# Reading a Helix and Its Neighbors: An Antibody Against a Pvc16 N-Terminal Domain

The target is a Pvc16 N-terminal domain-containing protein from Mycetocola, and the binder is an antibody Fv. Nothing here has been tested at the bench: the structures and the binding effects are all computational predictions.

Target sequence: MPTISSYGQAIASTTIALQQLLAAAPAKLQVTARTPDAARDGISGASVNLFLYRDDLTGYRDGHEEPGTTHNIAELFYLLSAYPGDASDADAVSHRAYGTARAVVQQHAVLTVPLGDQHTNVQIRSQSLSTENLTSLWLASEAPLRLCFGIIVTFTVSG

Starting binder, heavy chain then light chain: VH: QVQLQQSGSELVRPGASVKLSCKASGYKFDYFTVHWVKQRPGQGLEWIGTIYDQYLVAYYDEKFKNKATLTVDTSSSTAFMQLSSLTSEDSAVYFCTRQDIESFPYDYFRYWGQGTLVTVSA VL: QAVVTQESALTTSPGETVTLTCRSSTGADFENLYINWVQEKPDHFFTGLIGDTDYRFPGVPARFSGSLIGHKAALTITGAQTEDESVYFCALQSVFSTVFGGGTKLTVL

Computed backbone of the complex, before any changes:
Amino acid sequence: MPTISSYGQAIASTTIALQQLLAAAPAKLQVTARTPDAARDGISGASVNLFLYRDDLTGYRDGHEEPGTTHNIAELFYLLSAYPGDASDADAVSHRAYGTARAVVQQHAVLTVPLGDQHTNVQIRSQSLSTENLTSLWLASEAPLRLCFGIIVTFTVSG
Amino acid sequence: QVQLQQSGSELVRPGASVKLSCKASGYKFDYFTVHWVKQRPGQGLEWIGTIYDQYLVAYYDEKFKNKATLTVDTSSSTAFMQLSSLTSEDSAVYFCTRQDIESFPYDYFRYWGQGTLVTVSA
Amino acid sequence: QAVVTQESALTTSPGETVTLTCRSSTGADFENLYINWVQEKPDHFFTGLIGDTDYRFPGVPARFSGSLIGHKAALTITGAQTEDESVYFCALQSVFSTVFGGGTKLTVL
């Protein structure tokens, strides 16, 4: 279980693990982890982008922890967006990359992530974005709207 | 053309520390990932660790996590590896190697530095 | 911890096809792992050949190819040349760790 003092590393390791999940065989997607406006920098082929835009830490006690210890449920919210290659005239080319990415997330409910000296299982699921949230995120990004879905990653944090 | 230039050979005493450098040039980088590899004479390659500049996070093989510290200076496109508490077992040639950002994650170990010889002498 | 096994040495002749193999001690399929092939020429001159099982890096001669054959990763040299005499390493890697094989010394006679 990661500690609150190592939460930043836990976030980074989670993003890297998602990139590997999407990029490894059989999916073999080209995966970036950038702000939407920078998602295509240095990229010429079709790709997907992961953008972490929100986290929640919710404290809880289950009654079994040592006195003075606190547990939190961390939720990380990613926007996955899909892009056609530079040589493609059709946005629809990104639909295959998008569908592959959604299938990968749907088929993997758990990732193992190295957090400090230990490997931790984090839970992942896809999320439908409300019209208001989707519109607000893309307007704030100042990037053109792309076909996208949300990913939520959940794990526990002590301290 | 991507080039990795490593620092020169080191002759050091047991118990000392040494800091090796690996400077990338010839390619435009927003972020870079650098892998470090050890080769002893008559032995194969050992992965030491990897640093992801984009996240400022490093991962180490268990054998090296208390031996090596990986850092980067993004402004100079230079990666560093500090080896501490040196012993004769640390005498080896050390390589940096990296990938092309457009090919993440496909071309790990595509580009290699020339190696830095470290000799630990009592 | 996984051990990666390669042939210690292979001998071939110019023009022949030779296949080098790479196997994990866990016996697991290579799902969610990247397989890379690296060539070591004399005086510690290393260069990458193949990434992600079968992706030949730009500039690598077309006679080199990567594949999966059963539970093994394979590097095939179709029409070996005398300059292909080298040591070849495979690596099994995730973004968090890497294990190199022991290397295969290829002799071309």

Residues are numbered sequentially along each chain as shown, not by an antibody scheme.

The site centers on a target helix running from about Q9 to A23. Beside it lie a loop holding K28, a strand at V31 to A33, and another strand at T112 to P114. In the starting model, heavy-chain Y52, Y55 and Y59 and light-chain V95 and F96 cover the helix. Light-chain D54 pairs with target K28, and the heavy-chain CDR-H3 lies near the helix's far end.

Each candidate is compared with the running best, which begins as the starting binder.

## The helix face: light-chain F96 and heavy-chain CDR-H2

Q: Would light-chain F96Y shift predicted binding, and which way?

A: Sharply downward, so the running best stays. F96 packs on target S13, I16, A17 and P114. With tyrosine, the model finds no pose it can trust. The added hydroxyl probably suits this mostly greasy patch poorly.

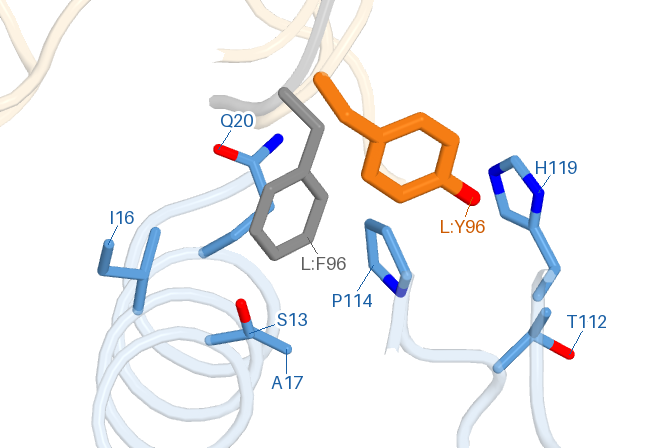
Light-chain F96Y, with the old side chain in gray, the new one in orange and target residues, including S13, I16, A17 and P114, in blue. Each close-up shows one of several predicted models, with close polar atoms joined by dashes; the text follows the consensus of the predictions, so the two can differ.

Q: Is heavy-chain Y52F + Y59I a stronger or weaker predicted binder than the running best?

A: Much weaker; it is not carried forward. Y52 packs on target I16, while Y59 packs on P114 and hydrogen-bonds to S13. The pair leaves no dependable pose. Isoleucine cannot replace Y59's hydrogen bond, which may contribute, but the two replacements cannot be judged separately.

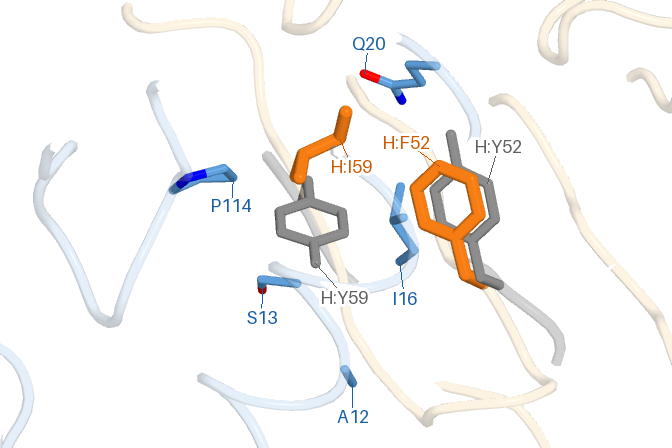
Heavy-chain Y52F and Y59I, near target A12, S13, I16, Q20 and P114.

## The light-chain edge: CDR-L3 and CDR-L2

Q: Is light-chain S94D expected to keep, gain or lose binding?

A: To keep it, at about the same level, so the running best is unchanged. S94 only grazes target Q20, and so does the aspartate. Nearby, light-chain Y34 loses its hydrogen bond to the backbone of Q20. With so little contact at position 94, the new charge probably has little to act on.

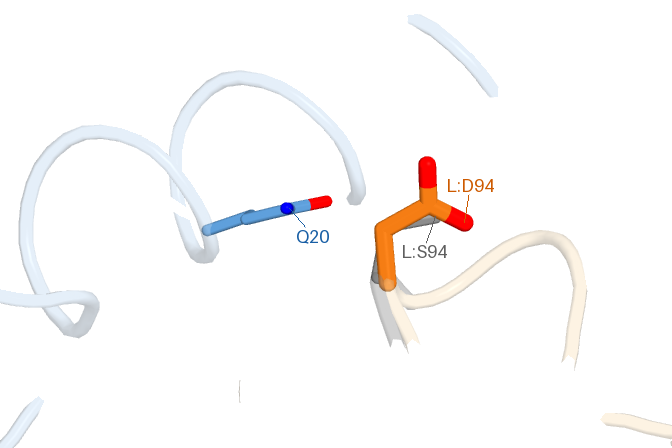
Light-chain S94D beside target Q20.

Q: How does predicted binding shift, if at all, with light-chain D52N?

A: It hardly moves, and the running best stays. Both side chains pack on target K28. The asparagine gives up a negative charge near that lysine but gains hydrogen bonds to the backbone of A23 and A25. Those gains may offset the lost charge.

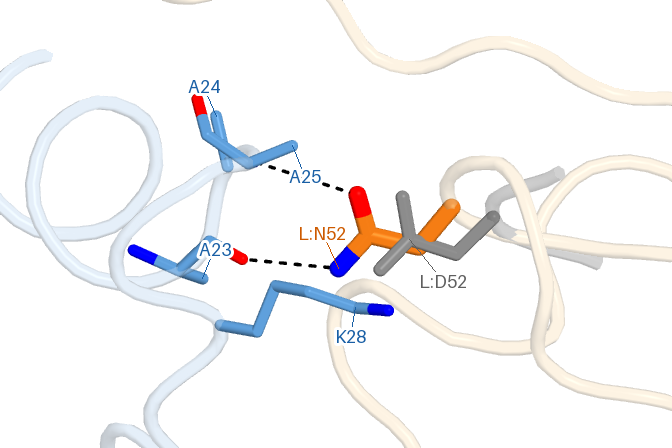
Light-chain D52N, with target A23, A24, A25 and K28.

Q: Is light-chain V95N the stronger or the weaker predicted binder?

A: Neither; it is about on par, and it is not carried forward. V95 packs on target I16 and Q20, and its backbone hydrogen-bonds to Q20. N95 has none of this and merely brushes T112. The contacts don't explain why so much can go at so little predicted cost.

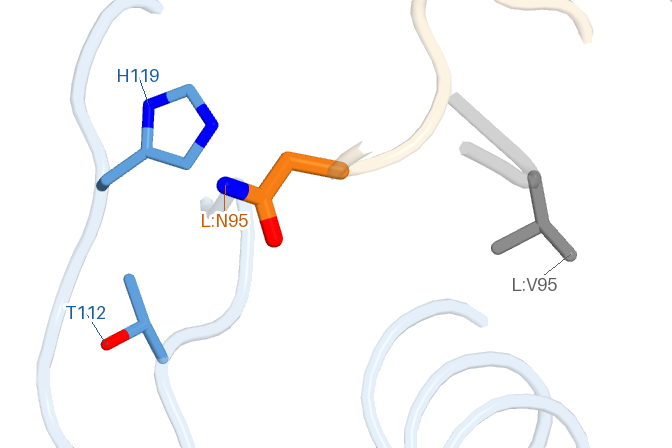
Light-chain V95N near target T112 and H119, with the old binder laid onto the new pose.

## Back to the helix: heavy-chain Y55 and light-chain F96

Q: Is heavy-chain Y55S likely to keep, gain or lose binding?

A: To lose it, by a wide margin in the prediction; the running best stands. Y55 packs on target A12, T15 and I16 and hydrogen-bonds to Q19. The serine candidate yields no reliable pose. Serine is probably too small to cover the same surface.

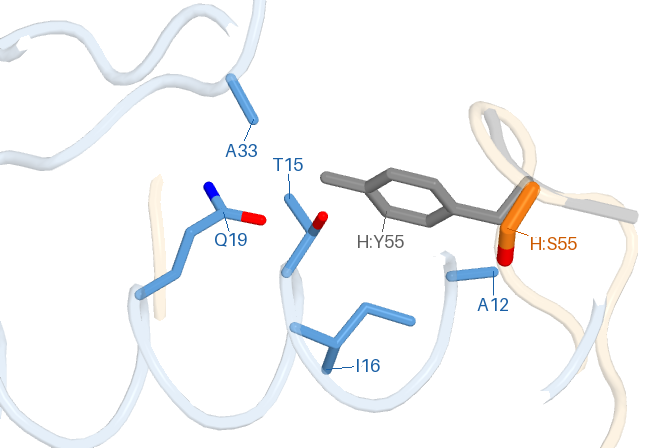
Heavy-chain Y55S, with target A12, T15, I16, Q19 and A33.

Q: What does light-chain F96I do to predicted binding?

A: It lowers it greatly, so F96 stays in the running best. The target neighbors are again S13, I16, A17 and P114, and again the model cannot place the complex with confidence. Isoleucine is greasy but not aromatic. Since tyrosine also fares badly here, the patch seems to favor a ring without a polar group.

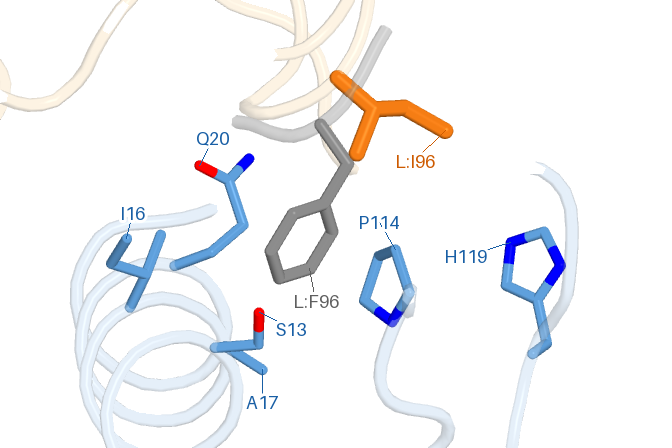
Light-chain F96I, with target S13, I16, A17, Q20, P114 and H119.

## Where the loops meet: CDR-H3 and CDR-L3

Q: Is heavy-chain P105A predicted to be stronger or weaker than the running best?

A: About equal, so nothing is carried forward. P105 packs on target A23, and so does the alanine. Elsewhere, heavy-chain F29 comes to rest on target D41. One small nonpolar side chain probably does much the same job as the other.

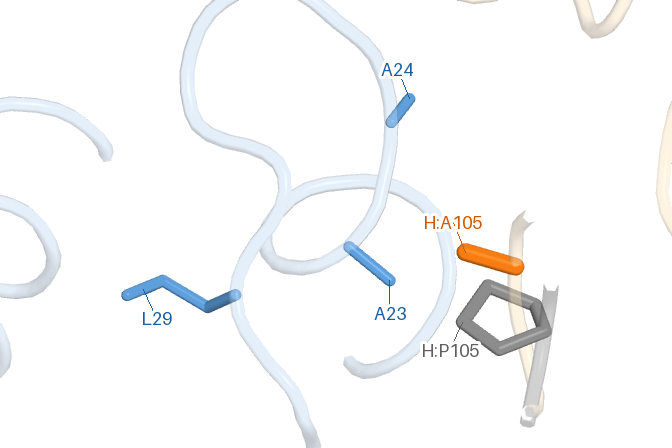
Heavy-chain P105A, with target A23, A24 and L29.

Q: Does light-chain S94I shift predicted binding?

A: Not noticeably, and the running best is kept. The serine's light touch on target Q20 gives way to no steady contact at all. As with aspartate, position 94 seems too marginal for its side chain to matter much.

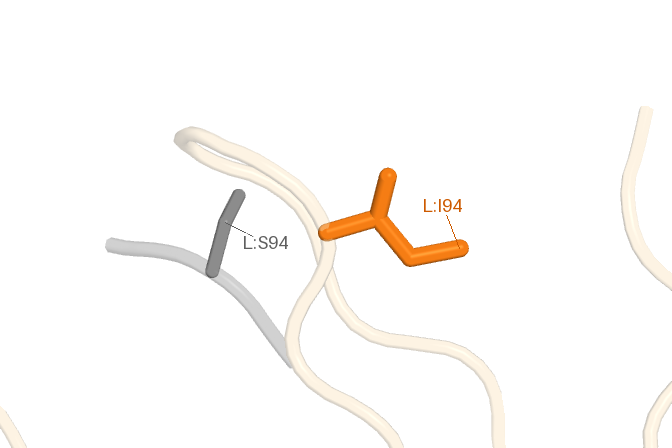
Light-chain S94I, with the old binder laid onto the new pose and no target residue close enough to draw.

Q: Is heavy-chain Y55L expected to keep, gain or lose binding?

A: To lose much of it; Y55 remains in the running best. Leucine is greasy enough for target A12 and I16 but cannot make the hydrogen bond to Q19. That may be part of the problem, though without a trustworthy pose the cause stays open.

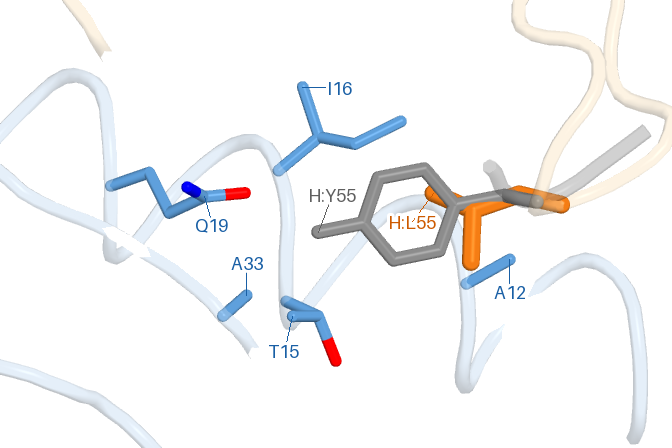
Heavy-chain Y55L, with target A12, T15, I16, Q19 and A33.

Q: Is heavy-chain F104Y + light-chain Q93T a stronger or weaker predicted binder?

A: Stronger, and it becomes the running best. F104 packs on target Q19; Y104 instead packs on L29 and Q30 and hydrogen-bonds to the backbone of K28. T93 grazes Q20 just as Q93 does. Heavy-chain E102 now packs on T32 and hydrogen-bonds to the backbone of A33, while P105 leaves A23 and light-chain Y34 loses its bond to the Q20 backbone. The tyrosine's hydroxyl probably helps, but the pair shares the credit.

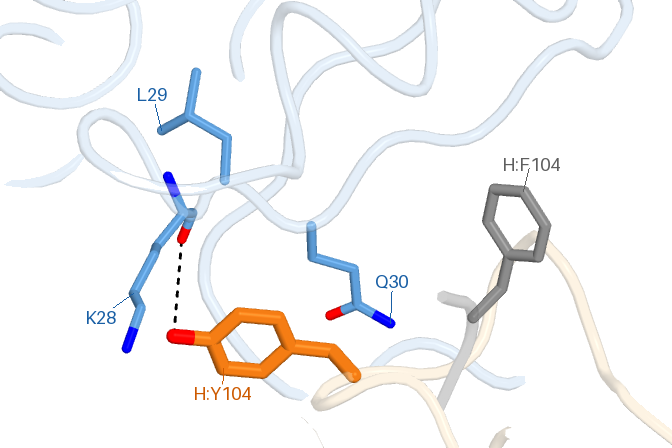
Heavy-chain F104Y, with target K28, L29 and Q30 and the old binder laid onto the new pose.

## The helix and the strand: CDR-H2 with CDR-H3

Q: How does heavy-chain Y55I move predicted binding from the new running best?

A: Far downward, so it is dropped. I55 still packs on target A12 and I16 but loses T15 and the hydrogen bond to Q19. Heavy-chain Y59 also loses its bond to S13. New contacts from heavy-chain Y106 to V31 and light-chain Y34 to A23 do not make up for this. Grease alone seems insufficient at position 55.

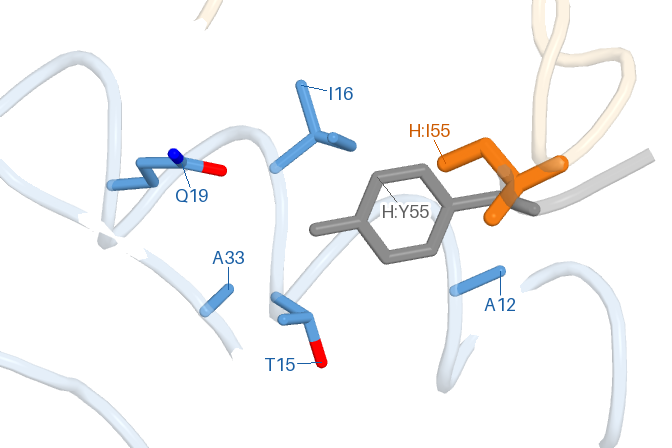
Heavy-chain Y55I, with target A12, T15, I16, Q19 and A33.

Q: Is heavy-chain Y52I + E102M likely to keep, gain or lose binding?

A: To lose some: the prediction is plainly worse, and the running best stays. I52 still packs on target I16. In the running best, E102 forms a salt bridge with R34 and hydrogen-bonds to the backbone of A33; M102 only skims that strand. An uncharged side chain cannot pair with R34, a likely factor, though the two replacements are not separated.

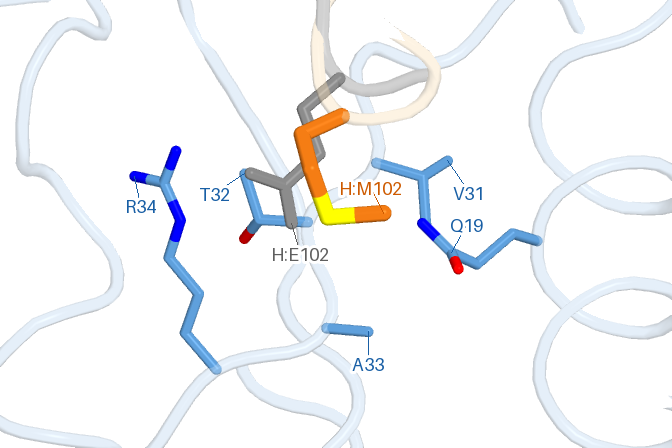
Heavy-chain E102M, with target Q19, V31, T32, A33 and R34.

## The light-chain loop and the base of CDR-H3

Q: Is light-chain V95A the stronger or the weaker predicted binder?

A: Stronger, and it is carried forward. V95 packs on target I16 and Q20; A95 keeps only Q20. In return, light-chain Y34 packs on A23 and the backbone of T93 hydrogen-bonds to Q20. The smaller side chain may let the loop settle better against the helix.

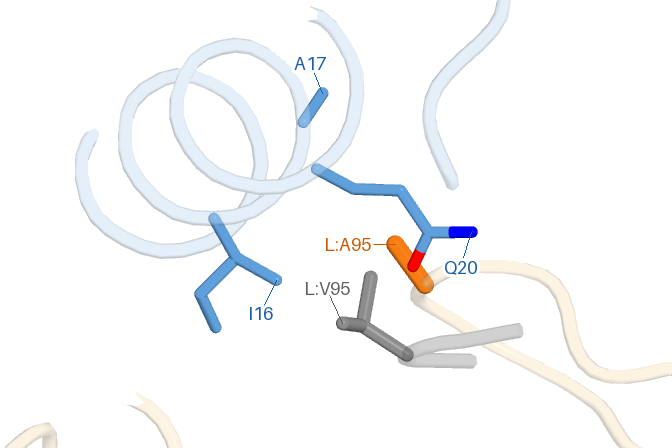
Light-chain V95A, with target I16, A17 and Q20.

Q: What happens to predicted binding with heavy-chain E102V + light-chain S94K?

A: It falls steeply, and the running best is unchanged. V102 loses the salt bridge with target R34 and the hydrogen bond to the backbone of A33. K94 finds no steady contact, and the light chain's hold on Q20 loosens. Losing the acid probably hurts, but the lysine's share is unknown.

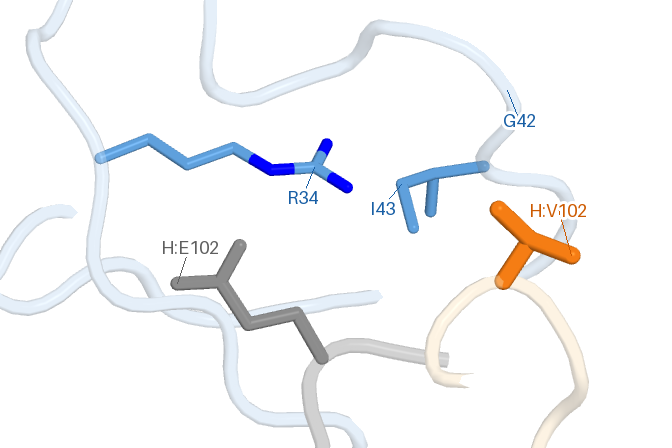
Heavy-chain E102V, with target R34, G42 and I43 and the old binder laid onto the new pose.

Q: Is heavy-chain Q99V expected to keep, gain or lose binding?

A: To gain it, so it joins the running best. Neither glutamine nor valine steadily touches the target. Nearby, the backbone of Y104 gains a hydrogen bond to target Q30, while E102's backbone loses one and Y104 moves off L29. This even trade does not explain the gain.

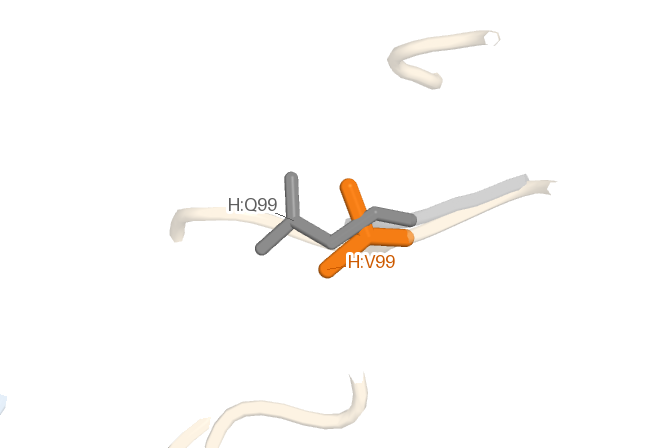
Heavy-chain Q99V, with no target residue close enough to draw.

## The final design

The overall best carries heavy-chain F104Y and Q99V with light-chain Q93T and V95A. It is predicted to bind far better than the starting binder, and its modelled interface is confident.

Final binder, heavy chain then light chain: VH: QVQLQQSGSELVRPGASVKLSCKASGYKFDYFTVHWVKQRPGQGLEWIGTIYDQYLVAYYDEKFKNKATLTVDTSSSTAFMQLSSLTSEDSAVYFCTRVDIESYPYDYFRYWGQGTLVTVSA VL: QAVVTQESALTTSPGETVTLTCRSSTGADFENLYINWVQEKPDHFFTGLIGDTDYRFPGVPARFSGSLIGHKAALTITGAQTEDESVYFCALTSAFSTVFGGGTKLTVL

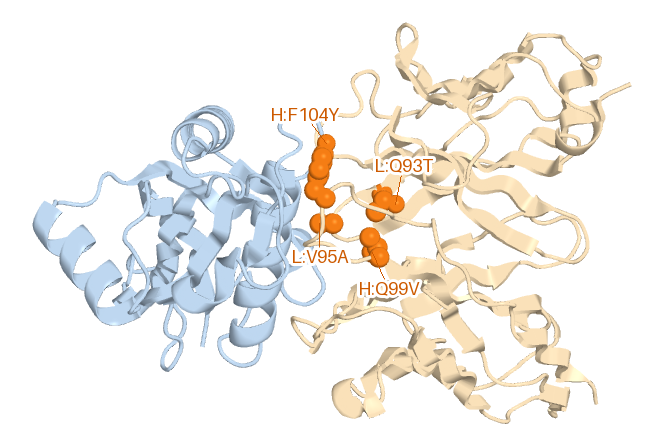
The whole final complex, with the target in pale blue, the binder in pale orange and the side chains that differ from the start as orange spheres.

## What this target wants from a binder

The predictions favor aromatic side chains on the helix. Heavy-chain Y55 is the clearest case: serine, leucine and isoleucine all fall far behind, which suggests a need for both a broad ring and a polar group near target Q19. Light-chain F96 favors a plain phenyl ring, since tyrosine and isoleucine both do badly. Heavy-chain Y52 and Y59 look useful, but they were replaced only in pairs.

Near target R34, an acid at heavy-chain 102 is favored. Both uncharged replacements do worse, though each came with a second change. Tyrosine at heavy-chain 104 is promising with the same caution. At light-chain 95, small alanine is favored, while asparagine merely holds level.

Light-chain S94 and D52 and heavy-chain P105 tolerate the single replacements tried. Heavy-chain Q99V is a reminder that a residue away from the interface can still change the prediction. The main things to avoid are trimming Y55, altering the F96 ring and giving up the acid facing R34.